# Nanobody substitutions at the interface with HPr

The target was the phosphocarrier protein HPr from Hungatella.

Target sequence: MQMARTRLLEDLHARPAIRFSKICSGFQSEVKIITENGSVLDGKNFIELLGKYAKKGQEIIVISEGKDEREALQAAMAFLKGE

Starting nanobody, numbered sequentially rather than by an antibody scheme: QVQLQESGGGLVQAGGSLRLSCAASGGTSRIFVMAWFRQAPGKAREFAAGISWVTGRTDYEDSVKGRFTISRDNAKNTMYLQMNSLKPEDTAVYYCAAQANPGYVRYEDESDYNYWGKGTQVTVSS

A model of the two together, with the target as the first chain:
Amino acid sequence: MQMARTRLLEDLHARPAIRFSKICSGFQSEVKIITENGSVLDGKNFIELLGKYAKKGQEIIVISEGKDEREALQAAMAFLKGE
Amino acid sequence: QVQLQESGGGLVQAGGSLRLSCAASGGTSRIFVMAWFRQAPGKAREFAAGISWVTGRTDYEDSVKGRFTISRDNAKNTMYLQMNSLKPEDTAVYYCAAQANPGYVRYEDESDYNYWGKGTQVTVSS
Repeated sequence: MQMARTRLLEDLHARPAIRFSKICSGFQSEVKIITENGSVLDGKNFIELLGKYAKKGQEIIVISEGKDEREALQAAMAFLKGE
Repeated sequence: QVQLQESGGGLVQAGGSLRLSCAASGGTSRIFVMAWFRQAPGKAREFAAGISWVTGRTDYEDSVKGRFTISRDNAKNTMYLQMNSLKPEDTAVYYCAAQANPGYVRYEDESDYNYWGKGTQVTVSS
């Protein structure tokens, strides 16, 4: 299991949420987001991200767990950092 | 600031069962992984079982796989270890451990855990 913190550059909502979930779904590992208020979101489930989205400026924790967890975390973090 | 309290240890005959509990307390620290480690007399402490507090994924040492079941109750901040088909080789002090800092966690690596309980004795008689 790998984890990293980041502060959101934009709301993880609408198109960013869809694009994020598509990136995460390219990996076998689970990808979770812990929001600033402690909610746990499935990074592969854009419906869940749209319903309980994390807002610009909030600190989140991204967690990946599985066979390709390093690659999954790197891809998720690159997207969130605007890379 | 996380405090871990084990319970449920004791004396049991071979083939018997025990259920260990580990209650976590000590404020608002987020726990990411909890595990059971054990130390047999004259041996190094070794990994037995671990569970992710986030994903629910479990991992087991090969010698306990199929006999031990780790579980969690997030509402009570409590981890359980159901130990079935106990053998004399399972005799050890069982320690609860938690990792509460973001980072890389290897379930079996005790150096990745920042909080430890005082342990509970399990004795399996032949």

All structures and binding outcomes here were predicted computationally, and none was measured in an assay.

## CDR2, CDR1 and the target's β-sheet

Given Arg57Glu in trial 1, the model expected weaker binding than for the starting design. The binder's Arg57, in CDR2, had packed against target Glu65, and the variant could not be placed with confidence. Reversing the charge beside an acidic residue plausibly introduced repulsion.

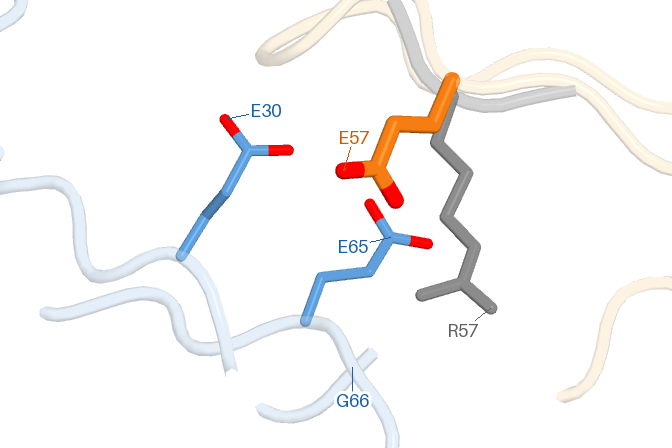
Arg57Glu laid onto the earlier pose near target Glu30, Glu65 and Gly66, with the old side chain gray, the new one orange and target residues blue. These views use one predicted model apiece and draw its polar contacts as dashes; the text follows the consensus of the predictions, so the two can differ.

In trial 2, Phe32Gly + Val54Ile was likely a setback. Phe32 in CDR1 had covered target Met3, Ile34, Ile61 and Ile63, while Val54 in CDR2 had rested on target Lys32 and Ile63. No reliable pose emerged. Stripping an aromatic ring from this hydrophobic patch seemed the likelier cause, although neither substitution was tried alone.

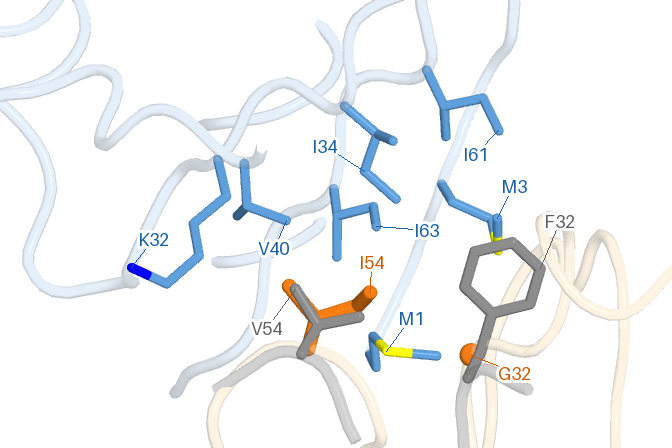
Phe32Gly + Val54Ile, shown with target Met3, Lys32, Ile34, Ile61 and Ile63.

With Val54Asp + Arg57His in trial 3, predicted binding went down, and the binding mode was again uncertain. Aspartate put a charge where valine had met target Ile63 and Lys32, and histidine offered target Glu65 a shorter, largely neutral partner. Either could have been responsible, and the starting design remained the running best.

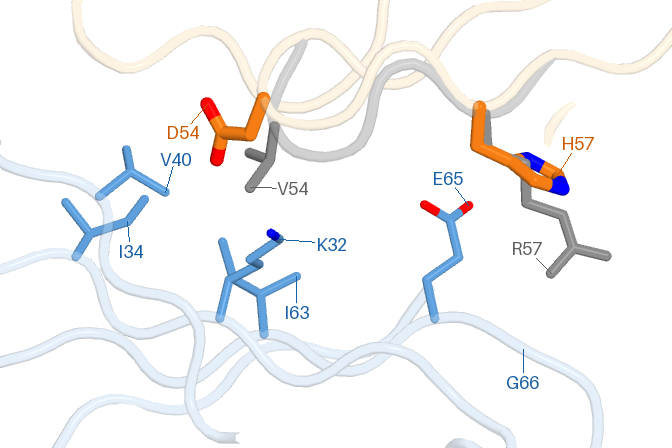
Val54Asp + Arg57His laid onto the earlier pose near target Lys32, Ile63 and Glu65.

## CDR3, CDR1 and the target's N-terminal strand

When it came to Pro102Phe in trial 4, modelled binding got better, and the variant became the running best. The CDR3 proline had only grazed target Met3, Arg5 and Ile61, whereas phenylalanine packed against them, probably burying more nonpolar surface. Elsewhere, the binder's Thr55 gained contact with target Lys32, and its Phe32 left target Ile34.

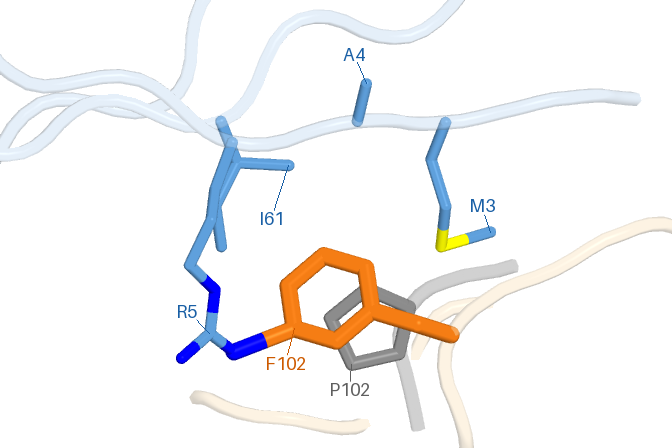
Pro102Phe beside target Met3, Ala4, Arg5 and Ile61.

In trial 5, the Arg30Ile variant's predicted affinity was higher than that of the running best, and it was carried forward. The CDR1 arginine had lain near the like charge of target Arg5. Isoleucine packed on target Ile34, and the binder's Phe32 regained contact with that residue. Relief of repulsion and a better hydrophobic match could both have contributed.

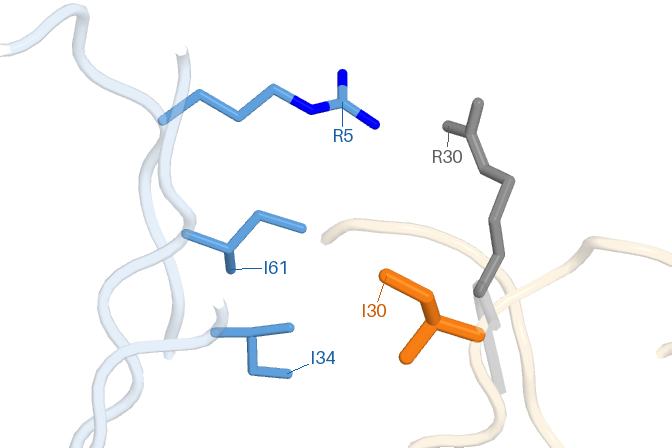
Arg30Ile with target Arg5, Ile34 and Ile61.

Given Thr28Asn + Phe102Val in trial 6, the model expected improved binding, and both substitutions were kept. CDR1 position 28 made no lasting target contact with either side chain. Valine, like the phenylalanine in the running best, packed on target Met3, Ala4, Arg5 and Ile61. The binder's Gly103 recovered a backbone hydrogen bond to target Met3 that the starting design had made, while Phe32 again left target Ile34. A compact, β-branched residue may have helped CDR3 lie along the target strand, but the gain could not be assigned to valine alone.

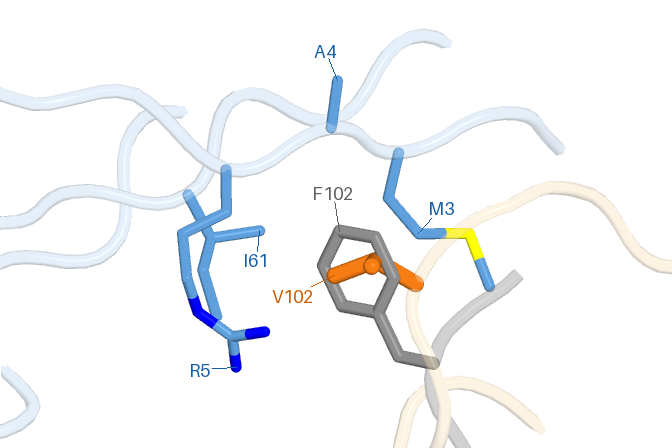
Phe102Val against target Met3, Ala4, Arg5 and Ile61.

Val102Leu, in trial 7, was likely a step backward. Leucine still packed on target Met3, Arg5 and Ile61 but no longer on Ala4. Since both side chains are hydrophobic, shape probably mattered, with valine's branching near the backbone fitting the strand better.

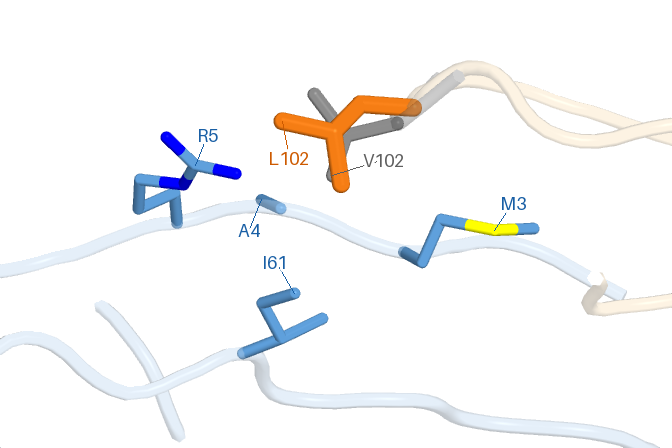
Val102Leu next to target Met3, Ala4, Arg5 and Ile61.

With Val33Ile + Tyr104Phe in trial 8, computed binding fell. CDR1 position 33 still packed on target Met1, and CDR3 position 104 on target Gln2, but the binder's Val102 lost contact with target Ala4. The added methyl or the missing hydroxyl may have nudged the loops, although such similar contacts gave no clear explanation.

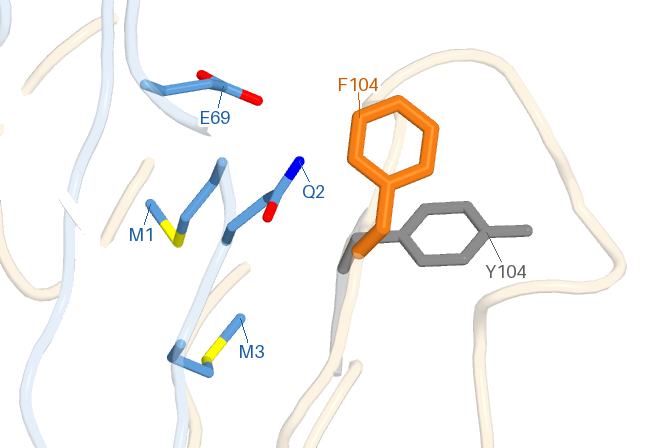
Tyr104Phe with target Met1, Gln2, Met3 and Glu69.

As for Arg57Lys + Val102Lys in trial 9, predicted binding got far worse, and no dependable pose was found. In the running best, Arg57 had packed on target Glu65 and formed a salt bridge with it. Lysine kept the charge but lacked the guanidinium group's reach and hydrogen-bonding geometry. At position 102, lysine replaced valine's nonpolar packing with a positive charge near target Arg5, so either change could have been costly.

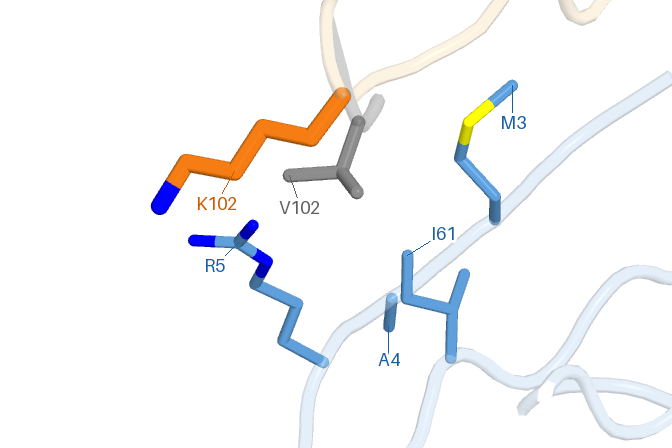
Val102Lys shown with target Met3, Ala4, Arg5 and Ile61.

In trial 10, the Gly103Glu variant's affinity appeared, by prediction, far lower than that of the running best. The backbone hydrogen bond from this CDR3 position to target Met3 survived, but the neighbouring Val102 came away from target Met3, Ala4 and Arg5. Glycine probably allowed a close approach or a loop conformation that glutamate could not.

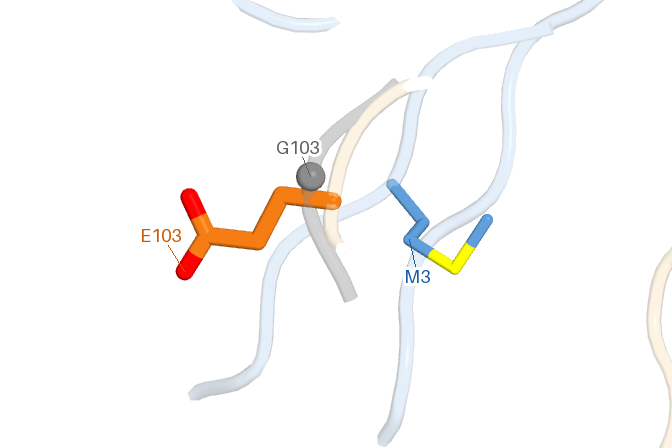
Gly103Glu beside target Met3.

## Positions in and around the contact loops

Given Trp53Leu + Gln99Gly in trial 11, the model expected stronger binding, and this variant became the running best. CDR2 position 53 had no persistent target contact before or after, and glycine removed a faint contact between CDR3's Gln99 and target Met3. The binder's Phe32 regained target Ile34 but lost Ile63, its Val33 left target Met1, and its Val102 left target Ile61. These shifts did not explain the gain, though smaller side chains may have let the loops settle differently.

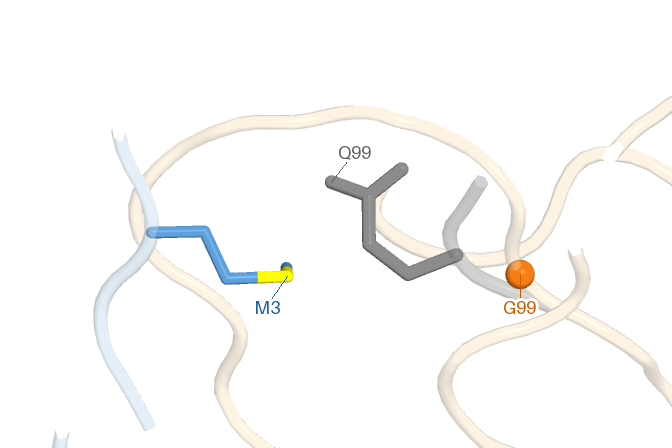
Gln99Gly near target Met3.

Arg106Asp + Asp112Ser, in trial 12, was likely a wash and was not kept. Neither CDR3 position engaged the target steadily in either form, which probably explained the tolerance of altered charge. The binder's Val105 lost its packing on target Met3 at no evident cost.

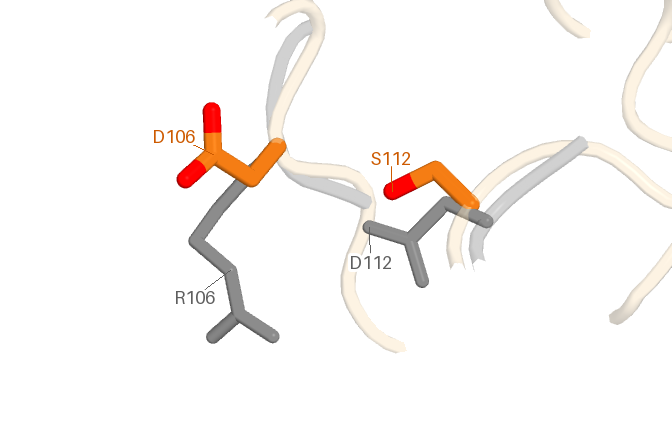
Arg106Asp + Asp112Ser, with no target residue close enough to be drawn.

With Ile30Arg + Val102Pro in trial 13, predicted binding dropped sharply. Both positions reverted to their starting residues. Arginine still packed on target Ile34 and added a hydrogen bond to the backbone of target Gly38, but proline only brushed target Met3 and Arg5, where valine had packed on these and Ala4. The binder's Val105 also left target Met3. The new hydrogen bond evidently did not compensate, and the result agreed with the separate gains in trials 4 and 5.

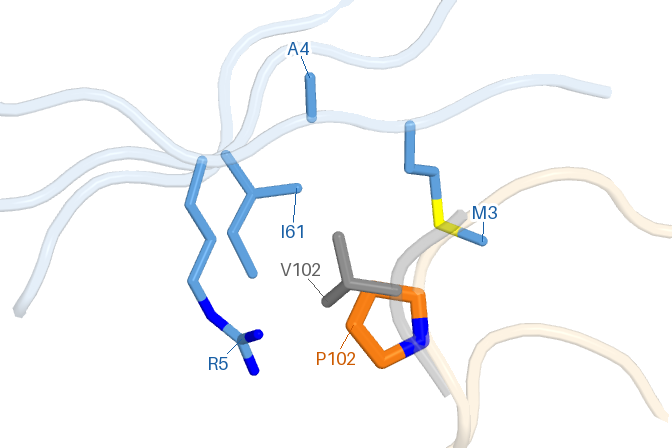
Val102Pro beside target Met3, Ala4, Arg5 and Ile61.

When it came to Thr58Lys in trial 14, modelled binding stayed about where it was, and threonine was retained. Although adjacent to Arg57 in CDR2, neither residue held a contact with the target, so the added charge presumably found no partner.

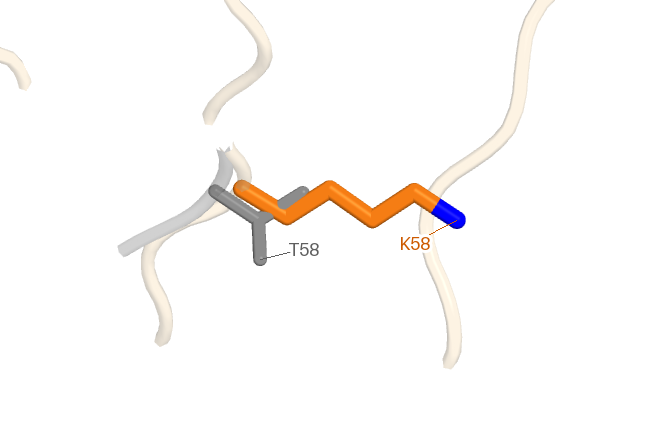
Thr58Lys, with no target residue near enough to be shown.

In trial 15, the Arg57Lys + Tyr107Arg variant's computed affinity was far below that of the running best. Arg57 had formed a salt bridge with target Glu30, packed on target Glu65 and hydrogen-bonded to its backbone. Tyr107 in CDR3 had also packed on and hydrogen-bonded to Glu65. Neither replacement made a stable contact, and the nanobody adopted a different pose. Positive charge alone thus seemed insufficient at this acidic site, although the two effects were not separated.

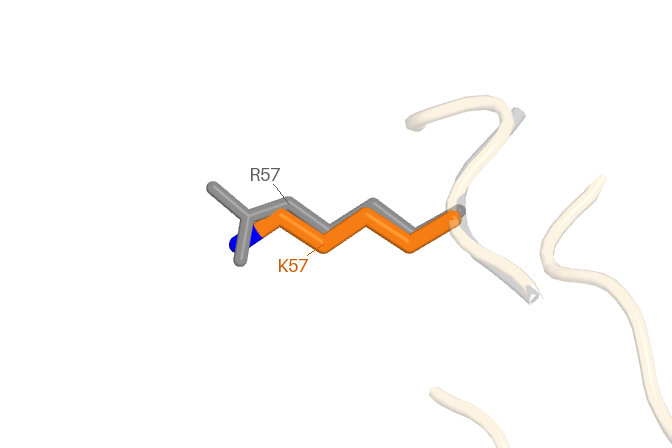
Arg57Lys with the old binder laid onto the new pose and no target residue close enough to be drawn.

Given Gly99Val in trial 16, the model expected essentially unaltered binding, and glycine stayed. Neither residue made steady contact with the target. The binder's Val33 regained target Met1, while Val102 lost target Ala4 and Val105 lost its packing on target Met1 and Met3. Glycine was therefore apparently not essential here, and losing the Ala4 contact did not always carry a penalty.

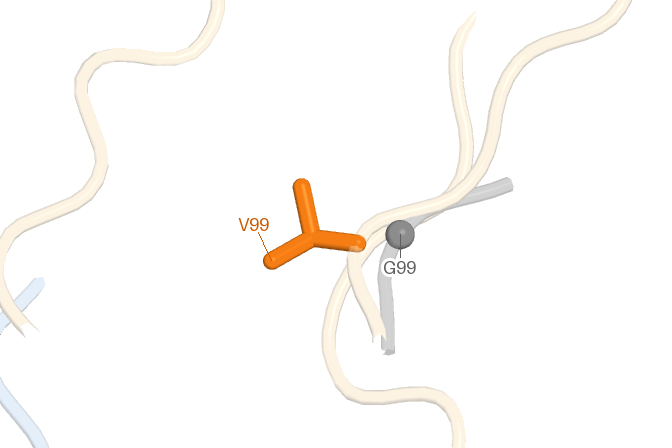
Gly99Val, with no target residue within drawing distance.

Ser29Val, in trial 17, was likely neutral and was not adopted. This CDR1 position had no consistent target contact as serine or valine, so the extra hydrophobic surface probably had nothing to pack against.

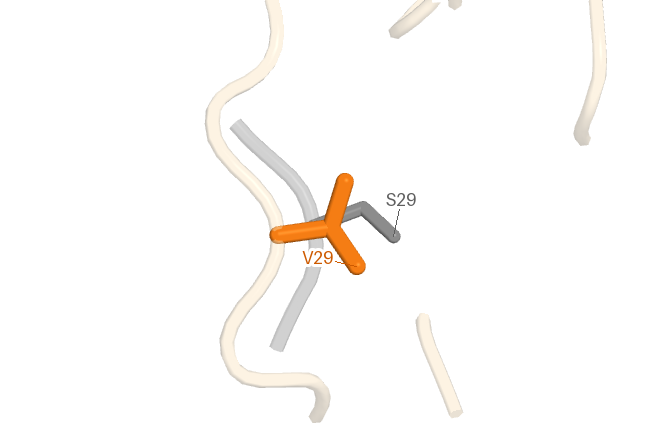
Ser29Val, with no target residue nearby to draw.

## The complex and the target's preferences

The best design overall came from trial 11 and differed from the start by Thr28Asn + Arg30Ile + Trp53Leu + Gln99Gly + Pro102Val. Its predicted binding was far better than the starting design's, and its interface was modelled with moderate confidence.

Final sequence: QVQLQESGGGLVQAGGSLRLSCAASGGNSIIFVMAWFRQAPGKAREFAAGISLVTGRTDYEDSVKGRFTISRDNAKNTMYLQMNSLKPEDTAVYYCAAGANVGYVRYEDESDYNYWGKGTQVTVSS

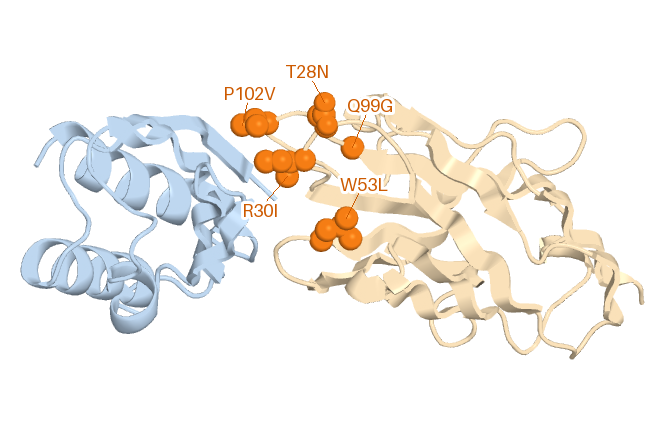
The whole final complex, with the target pale blue, the binder pale orange and the side chains that differ from the start as orange spheres.

Along the target's N-terminal strand, the predictions favored a compact hydrophobic residue at binder position 102, with valine against target Met3, Ala4 and Arg5. They also favored keeping Gly103, whose backbone bonded to target Met3. The binder's Tyr104 packed on target Gln2, and the backbone of its Val105 bonded to target Met1. Leucine or proline at 102 and glutamate at 103 fared worse, as did the pair that included lysine at 102.

On the target's hydrophobic sheet surface, the predictions favored nonpolar binder side chains: Ile30 on target Ile34, Phe32 on target Met3, Ile34 and Ile61, and Val54 on target Lys32 and Ile63. Arginine at 30, near target Arg5, was disfavored. Glycine at 32 and aspartate or isoleucine at 54 appeared best avoided, though each was tried only in a pair.

At target Glu30 and Glu65, the predictions favored retaining the binder's Arg57, supported by hydrogen bonds from Thr55 and Tyr107 to Glu65. Every variant lacking Arg57 was predicted to bind worse, although only glutamate was tried there alone. The smaller Leu53 and Gly99 were favored together for unclear reasons, while the substitutions tried at binder positions 29, 58, 106 and 112 made little predicted difference.